# Fitting a minibinder to CorA

A tryptophan sits in a loop of this target, the magnesium and cobalt transport protein CorA from Bacteroidota, with two helices of an 83-residue minibinder resting against it. Every structure and binding effect described here comes from a prediction model, not from laboratory tests.

Target sequence: MKRPEIHKNSKVKAMNKGKLDWIIDQYLLEKIDESTFCNEYHNLFVNEMDVSTFTDIEYVIFSNLSDISQRFTEYKEDFKLWKGFVTAEELKQKVVETKARLKEQK

Starting binder: MSEVVNEIAEELSRSASKYKPKSEEAREAFEEVILKNREKLKKLSKEELLKVFKVAYHLFFRGRAGVEEDELYQEILKEIENQ

Here is the predicted structure of the unmutated complex.
């Protein structure tokens, strides 16, 4: 018997910003690659977080990383179109920076 | 002109960051940014305009080969040129 209402019962979003911290750690521990991290982080931030619970500074920190993850490309030729794309190396640097900024907020 | 392309690309990026790629909301947001910037876009060369759309397609739709041949691109291009 299938449960079509499981999707509706899943309306309770993950409101714990610890999920964002957790996925950051998964990437830094090399348990997931850049593409997986960027897709999951962006999806969590945009679709699953209740951002009303963030302080203003937390929102800025997490939002900036979401923007960076969205601009990530694995294709070198994309940089011919726009210098605003993000490399894997730059992504790593920004994730490390984000982690440090979050520690400063406790 | 490349400065204008960069400015519009930055605006596209900020808009796209709010939505799940390929969603209907993303498509609507993409069109809103394009139409809002119609006057600037009309001043771009063909090559510059294509760059803007390729950036937008990556950000809003996860980039596809053949942007020039895409129906949505062609429809919006006609709207920009006609209005």
């Amino acid at each position: 018997m299938k449960r079509p209402e499981i999707h509706k019962n899943s309306k309770v979003k993950a409101m714990n910003k610890g999920k964002l911290d957790w996925i950051i750690d998964q990437y830094l521990l090399e348990k997931i690659d850049e593409s997986t991290f960027c897709n999951e982080y962006h999806n969590l931030f945009v679709n699953e977080m209740d951002v009303s619970t963030f302080t203003d500074i937390e929102y800025v920190i997490f939002s900036n990383l979401s923007d960076i993850s969205q601009r990530f490309t694995e294709y070198k030729e994309d940089f011919k179109l726009w210098k605003g794309f993000v490399t894997a190396e730059e992504l790593k640097q920004k994730v490390v920076e984000t982690k440090a900024r979050l520690k400063e907020q406790k | 002109m490349s400065e204008v392309v960069n400015e519009i690309a930055e605006e596209l990026s900020r808009s796209a960051s709010k939505y799940k790629p390929k969603s209907e909301e993303a498509r609507e947001a993409f069109e809103e940014v394009i139409l809002k910037n119609r006057e600037k876009l009309k001043k771009l060369s063909k090559e510059e305009l294509l760059k803007v759309f390729k950036v937008a397609y990556h950000l809003f739709f996860r980039g596809r080969a053949g942007v020039e041949e895409d129906e949505l691109y062609q429809e919006i291009l006609k709207e920009i040129e006609n209005q």

That tryptophan is W82. The binder's helix 1 runs past it toward the target's D67 and Q70, the following loop meets the target's H42, and helix 3 covers the target's L81, W82 and F85. Each step alters the best design so far and is compared with it.

## E10H

The binder's E10, in helix 1, packs against the target's W82. Histidine here is predicted to be damaging and is not kept. The model finds no reliable placement for the binder, so contacts cannot explain the loss.

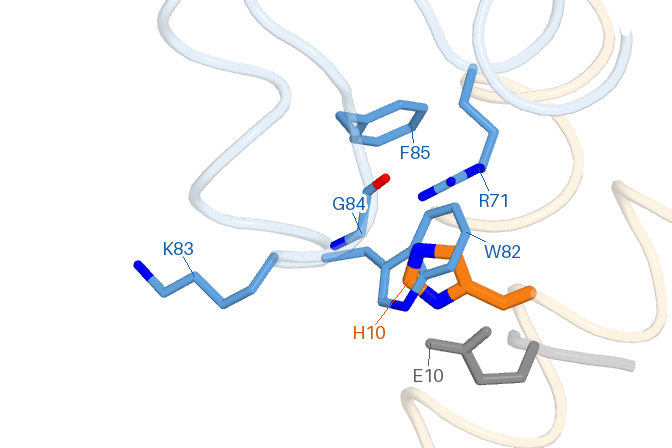
E10H overlaid on the earlier pose near the target's R71, W82 and F85, with the old side chain gray, the new one orange and target residues blue. Here and below, any dashes link polar atoms that lie close in one sampled model; only those that persist from model to model count as bonds in the text.

## A9E

Next door, A9 also leans on the target's W82. Glutamate is predicted to be tolerated, but brings no gain and is dropped. It still touches the ring, suggesting room for a longer side chain.

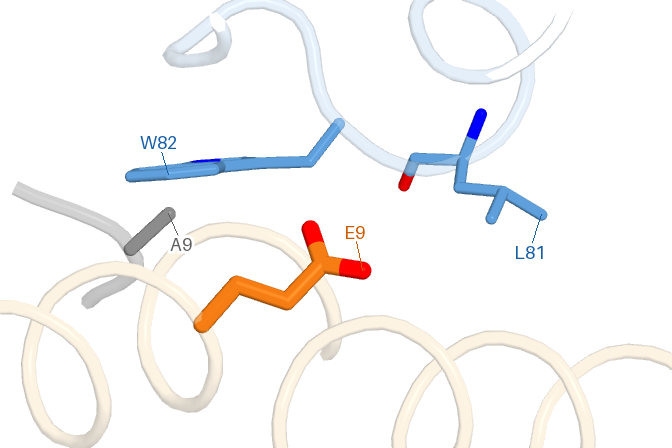
A9E beside the target's L81 and W82.

## A16V

Late in helix 1, A16 hydrogen-bonds through its backbone to the target's Q70. The valine variant ranks worse and is discarded. It has no dependable pose, though valine's branch at the beta carbon, next to the backbone, may suit this helical position poorly.

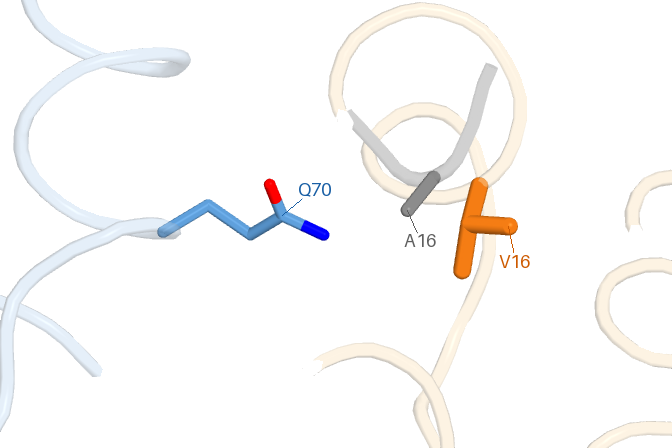
A16V overlaid on the earlier pose, by the target's Q70.

## S13F and K51Q

In helix 1, S13 hydrogen-bonds to the target's D67 and contacts W82, while K51 in helix 3 grazes the target's K80 and L81. Changing both makes the design less likely to bind, by the model, and neither is kept. No convincing complex emerges. Phenylalanine may crowd the space serine occupied, but this step cannot separate the changes.

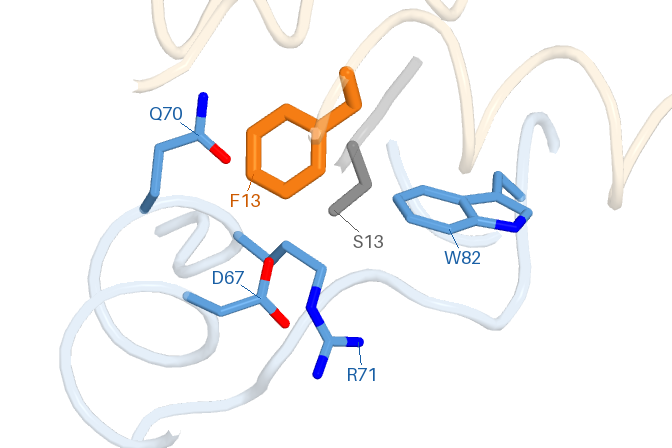
S13F overlaid on the earlier pose, among the target's D67, Q70, R71 and W82.

## A16Y

Tyrosine now replaces A16, whose backbone bonds to the target's Q70. The design ranks about the same, so alanine stays. The ring lies against the target's H42 and Q70, which suggests that size alone was not valine's problem.

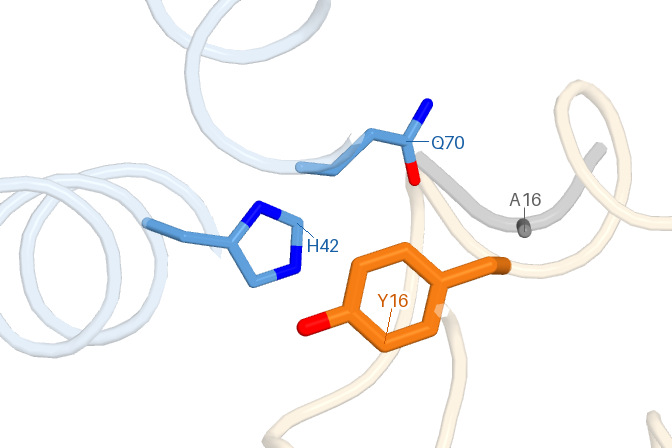
A16Y with the target's H42 and Q70.

## P21Y

P21, in the loop after helix 1, rests on the target's H42. With tyrosine, predicted affinity increases greatly, and this becomes the best design so far. Y21 packs against the target's N39, H42 and Q70, and its backbone hydrogen-bonds to N43. The broad ring probably bridges the two target helices, while removing proline frees a backbone NH for bonding.

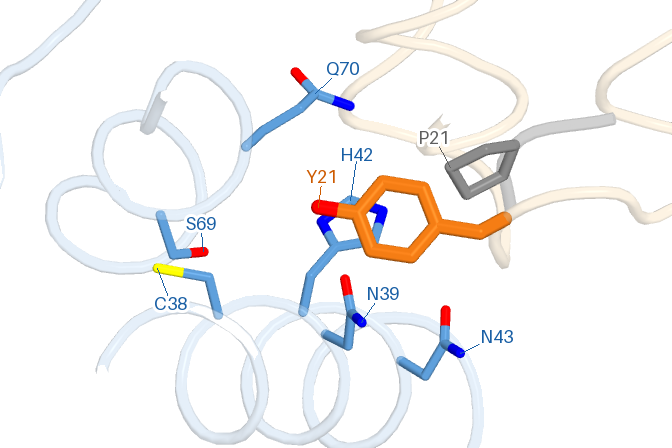
P21Y near the target's N39, H42, N43 and Q70.

## V5I

Early in helix 1, V5 only brushes the target's L81. Isoleucine is predicted to be advantageous and is carried forward. Its contact with L81 is just as faint, so the interface offers no clear explanation.

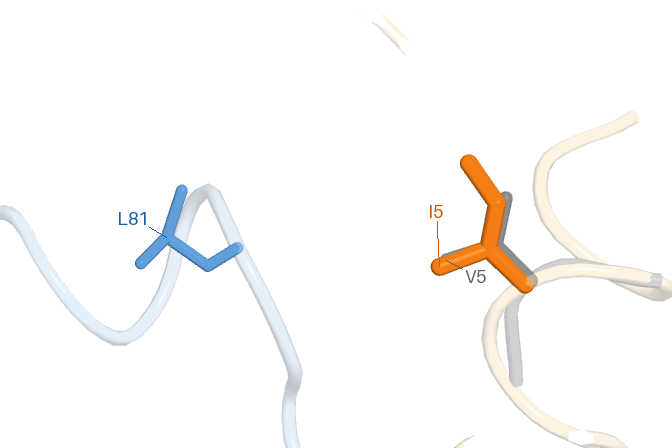
V5I next to the target's L81.

## K20P

The binder's loop residue K20 lies against the target's N43 and V46 and hydrogen-bonds to N47. Predicted affinity holds steady with proline, and lysine stays. P20 contacts V46 and N47 without the hydrogen bond, so that bond appears dispensable.

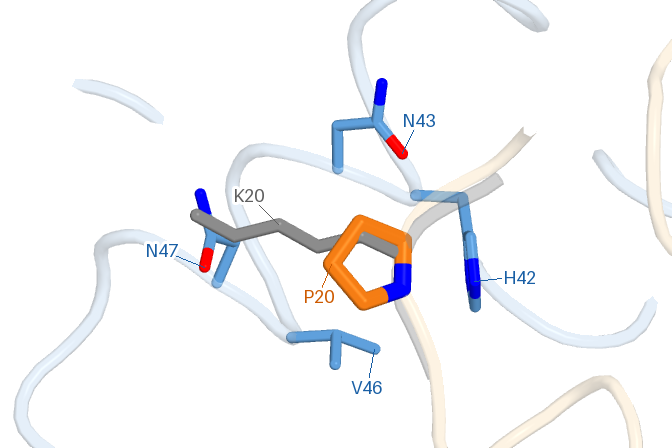
K20P facing the target's N43, V46 and N47.

## L59I

L59, in helix 3, packs against the target's Q70 and W82 and makes a backbone hydrogen bond to Q70. The isoleucine variant ranks far worse and is rejected. I59 hardly reaches either residue, and the binder's R62 loses its hydrogen bond to the backbone of the target's S69. The two side chains are isomers, so shape is the likely cause: leucine branches farther out, where it can meet the target.

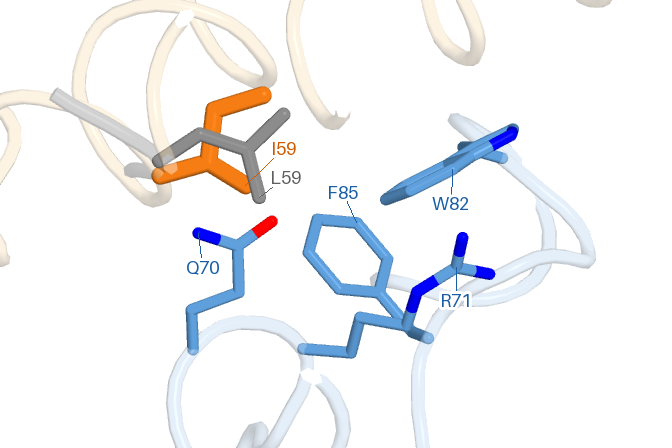
L59I among the target's Q70, R71, W82 and F85.

## A16T

This step puts threonine at A16, with its backbone bond to the target's Q70. Predicted affinity decreases, and alanine remains. T16 hydrogen-bonds to Q70, and the binder gains contacts from E10 to the target's W82 and from Y21 to N43. However, the binder's Y21 and R62 both lose their hold on Q70. Threonine is beta-branched like valine, whereas alanine and tyrosine are not, so branching is a plausible culprit.

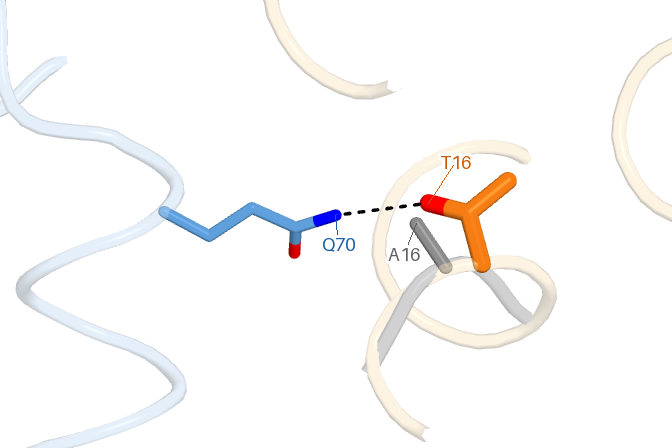
A16T beside the target's Q70.

## A9L and K51Q

The binder's A9 sits against the target's W82, and K51 now rests on L81. With both changes the design is more likely to bind, by the model, and both are carried forward. L9 packs on W82, while Q51 keeps the L81 contact and adds a hydrogen bond to its backbone. Fuller hydrophobic cover of the ring, the new bond, or both could be responsible. Glutamine's presence here also points toward S13F as the trouble in the earlier pair, although the surrounding design has changed.

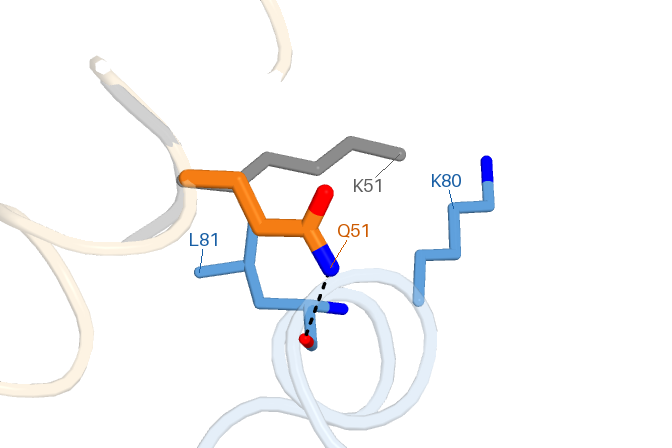
K51Q with the target's K80 and L81.

## K18R and L59R

K18, at the end of helix 1, skims the target's V46 and M49, while L59 fits against the target's Q70 and W82. The double change is predicted to be severely damaging and is dropped. R18 remains peripheral. R59 keeps leucine's contacts and adds a salt bridge to the target's D67 and a hydrogen bond to Q70, but comes close to the target's positively charged R71. The binder's R62 also loses its bond to the Q70 backbone. Repulsion and crowding at position 59 may outweigh the new bonds, though K18R could contribute.

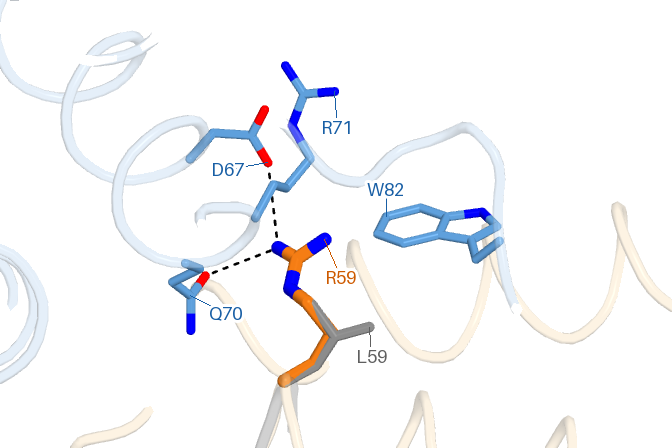
L59R among the target's D67, Q70, R71 and W82.

## Y21M

The binder's Y21 spans the target's N39, H42 and Q70, with a backbone bond to N43. Predicted affinity decreases sharply with methionine, so tyrosine stays. M21 retains the backbone bond and touches H42 and Q70, but misses N39. Elsewhere, the binder's K20 lets go of the target's V46 and N47, and H58 loses its bond to the Q70 backbone, although L59 gains contact with R71. Tyrosine's value therefore seems to lie in its side chain, beyond simply replacing proline.

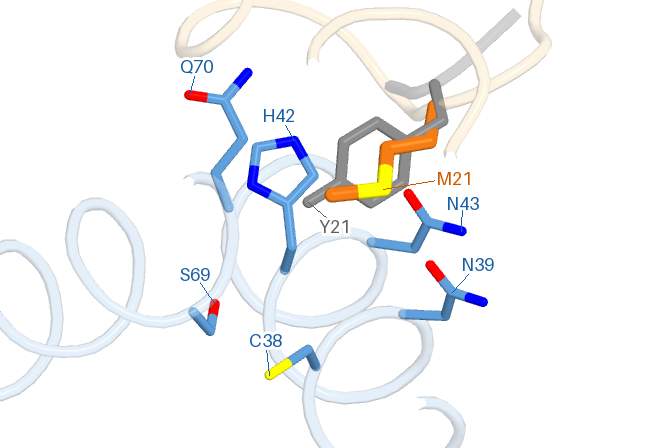
Y21M near the target's N39, H42, N43 and Q70.

## N6V

In helix 1, N6 by now makes only glancing contact with the target's W82. Valine is predicted to be tolerated, without earning a place. It makes no consistent target contact, so this position probably contributes little.

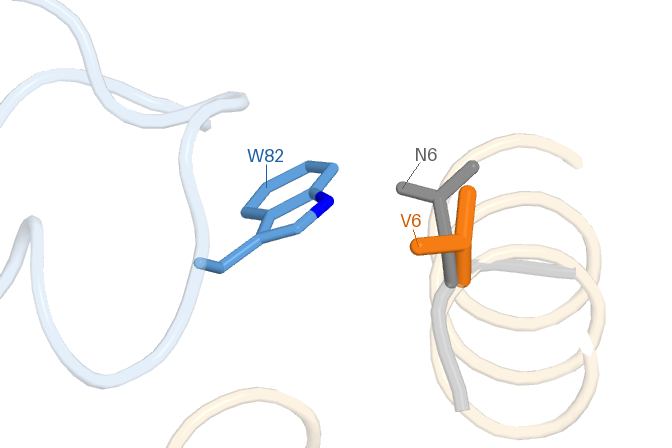
N6V and the target's W82.

## S17T

S17, also in helix 1, lightly touches the target's H42, V46 and Q70. By the model, the threonine variant is about as likely to bind, and serine stays. T17 forms a backbone hydrogen bond to Q70, and the binder's S13 regains its bond to the target's D67. Extra hydrogen bonds need not help, perhaps because polar groups must give up water to form them.

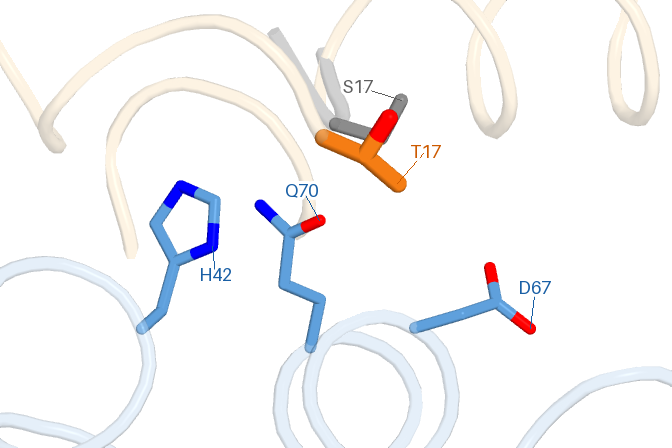
S17T with the target's H42, D67 and Q70.

## K20R and R64K

The binder's K20 contacts the target's N43, V46 and N47, while R64, in the loop after helix 3, forms a salt bridge with the target's D78. Swapping the two leaves the ranking about level, and neither change is kept. R20 touches only N43, and K64 preserves the salt bridge, suggesting that either positive side chain can serve there.

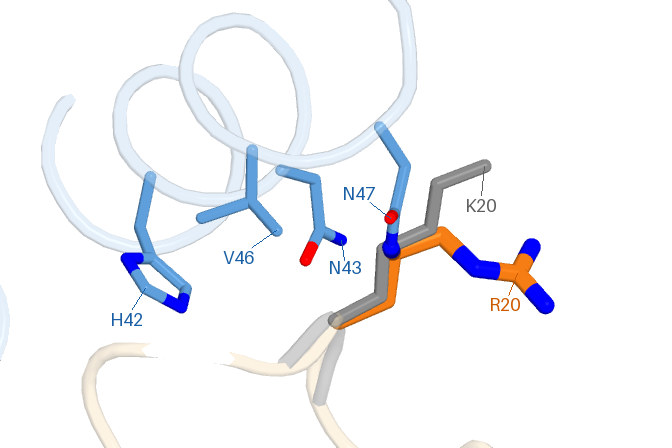
K20R facing the target's H42, N43, V46 and N47.

## The resulting design

The overall best design carries V5I, A9L, P21Y and K51Q. It ranks far better than the start, and its interface is predicted with confidence.

Final binder: MSEVINEILEELSRSASKYKYKSEEAREAFEEVILKNREKLKKLSKEELLQVFKVAYHLFFRGRAGVEEDELYQEILKEIENQ

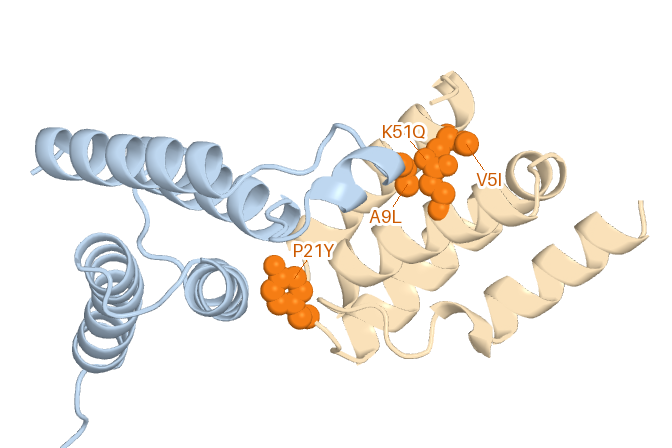
The whole complex, with the target pale blue, the binder pale orange and side chains that differ from the start as orange spheres.

## What this target wants

The predictions favor tyrosine at binder position 21, spanning the target's N39, H42 and Q70, and leucine at 59, fitted against Q70 and W82. Around the target's L81, W82 and F85, they favor mostly hydrophobic cover from the binder's L9 and V55, with Q51 bonding to the L81 backbone. L9 and Q51 are supported only as a pair, and I5 helps for unclear reasons.

The binder's H58 and R62 hydrogen-bond to the target's backbone around Q70 and F72. Neither is varied, but several poorer designs lose one of these bonds. A positive residue at binder position 64 pairs with the target's D78, while positions 6, 17 and 20 accept the alternatives tried.

The predictions argue against beta-branched residues at binder positions 16 and 59, methionine at 21 and histidine at 10. Less certainly, they also disfavor phenylalanine at 13 and arginine at 59, beside the target's R71.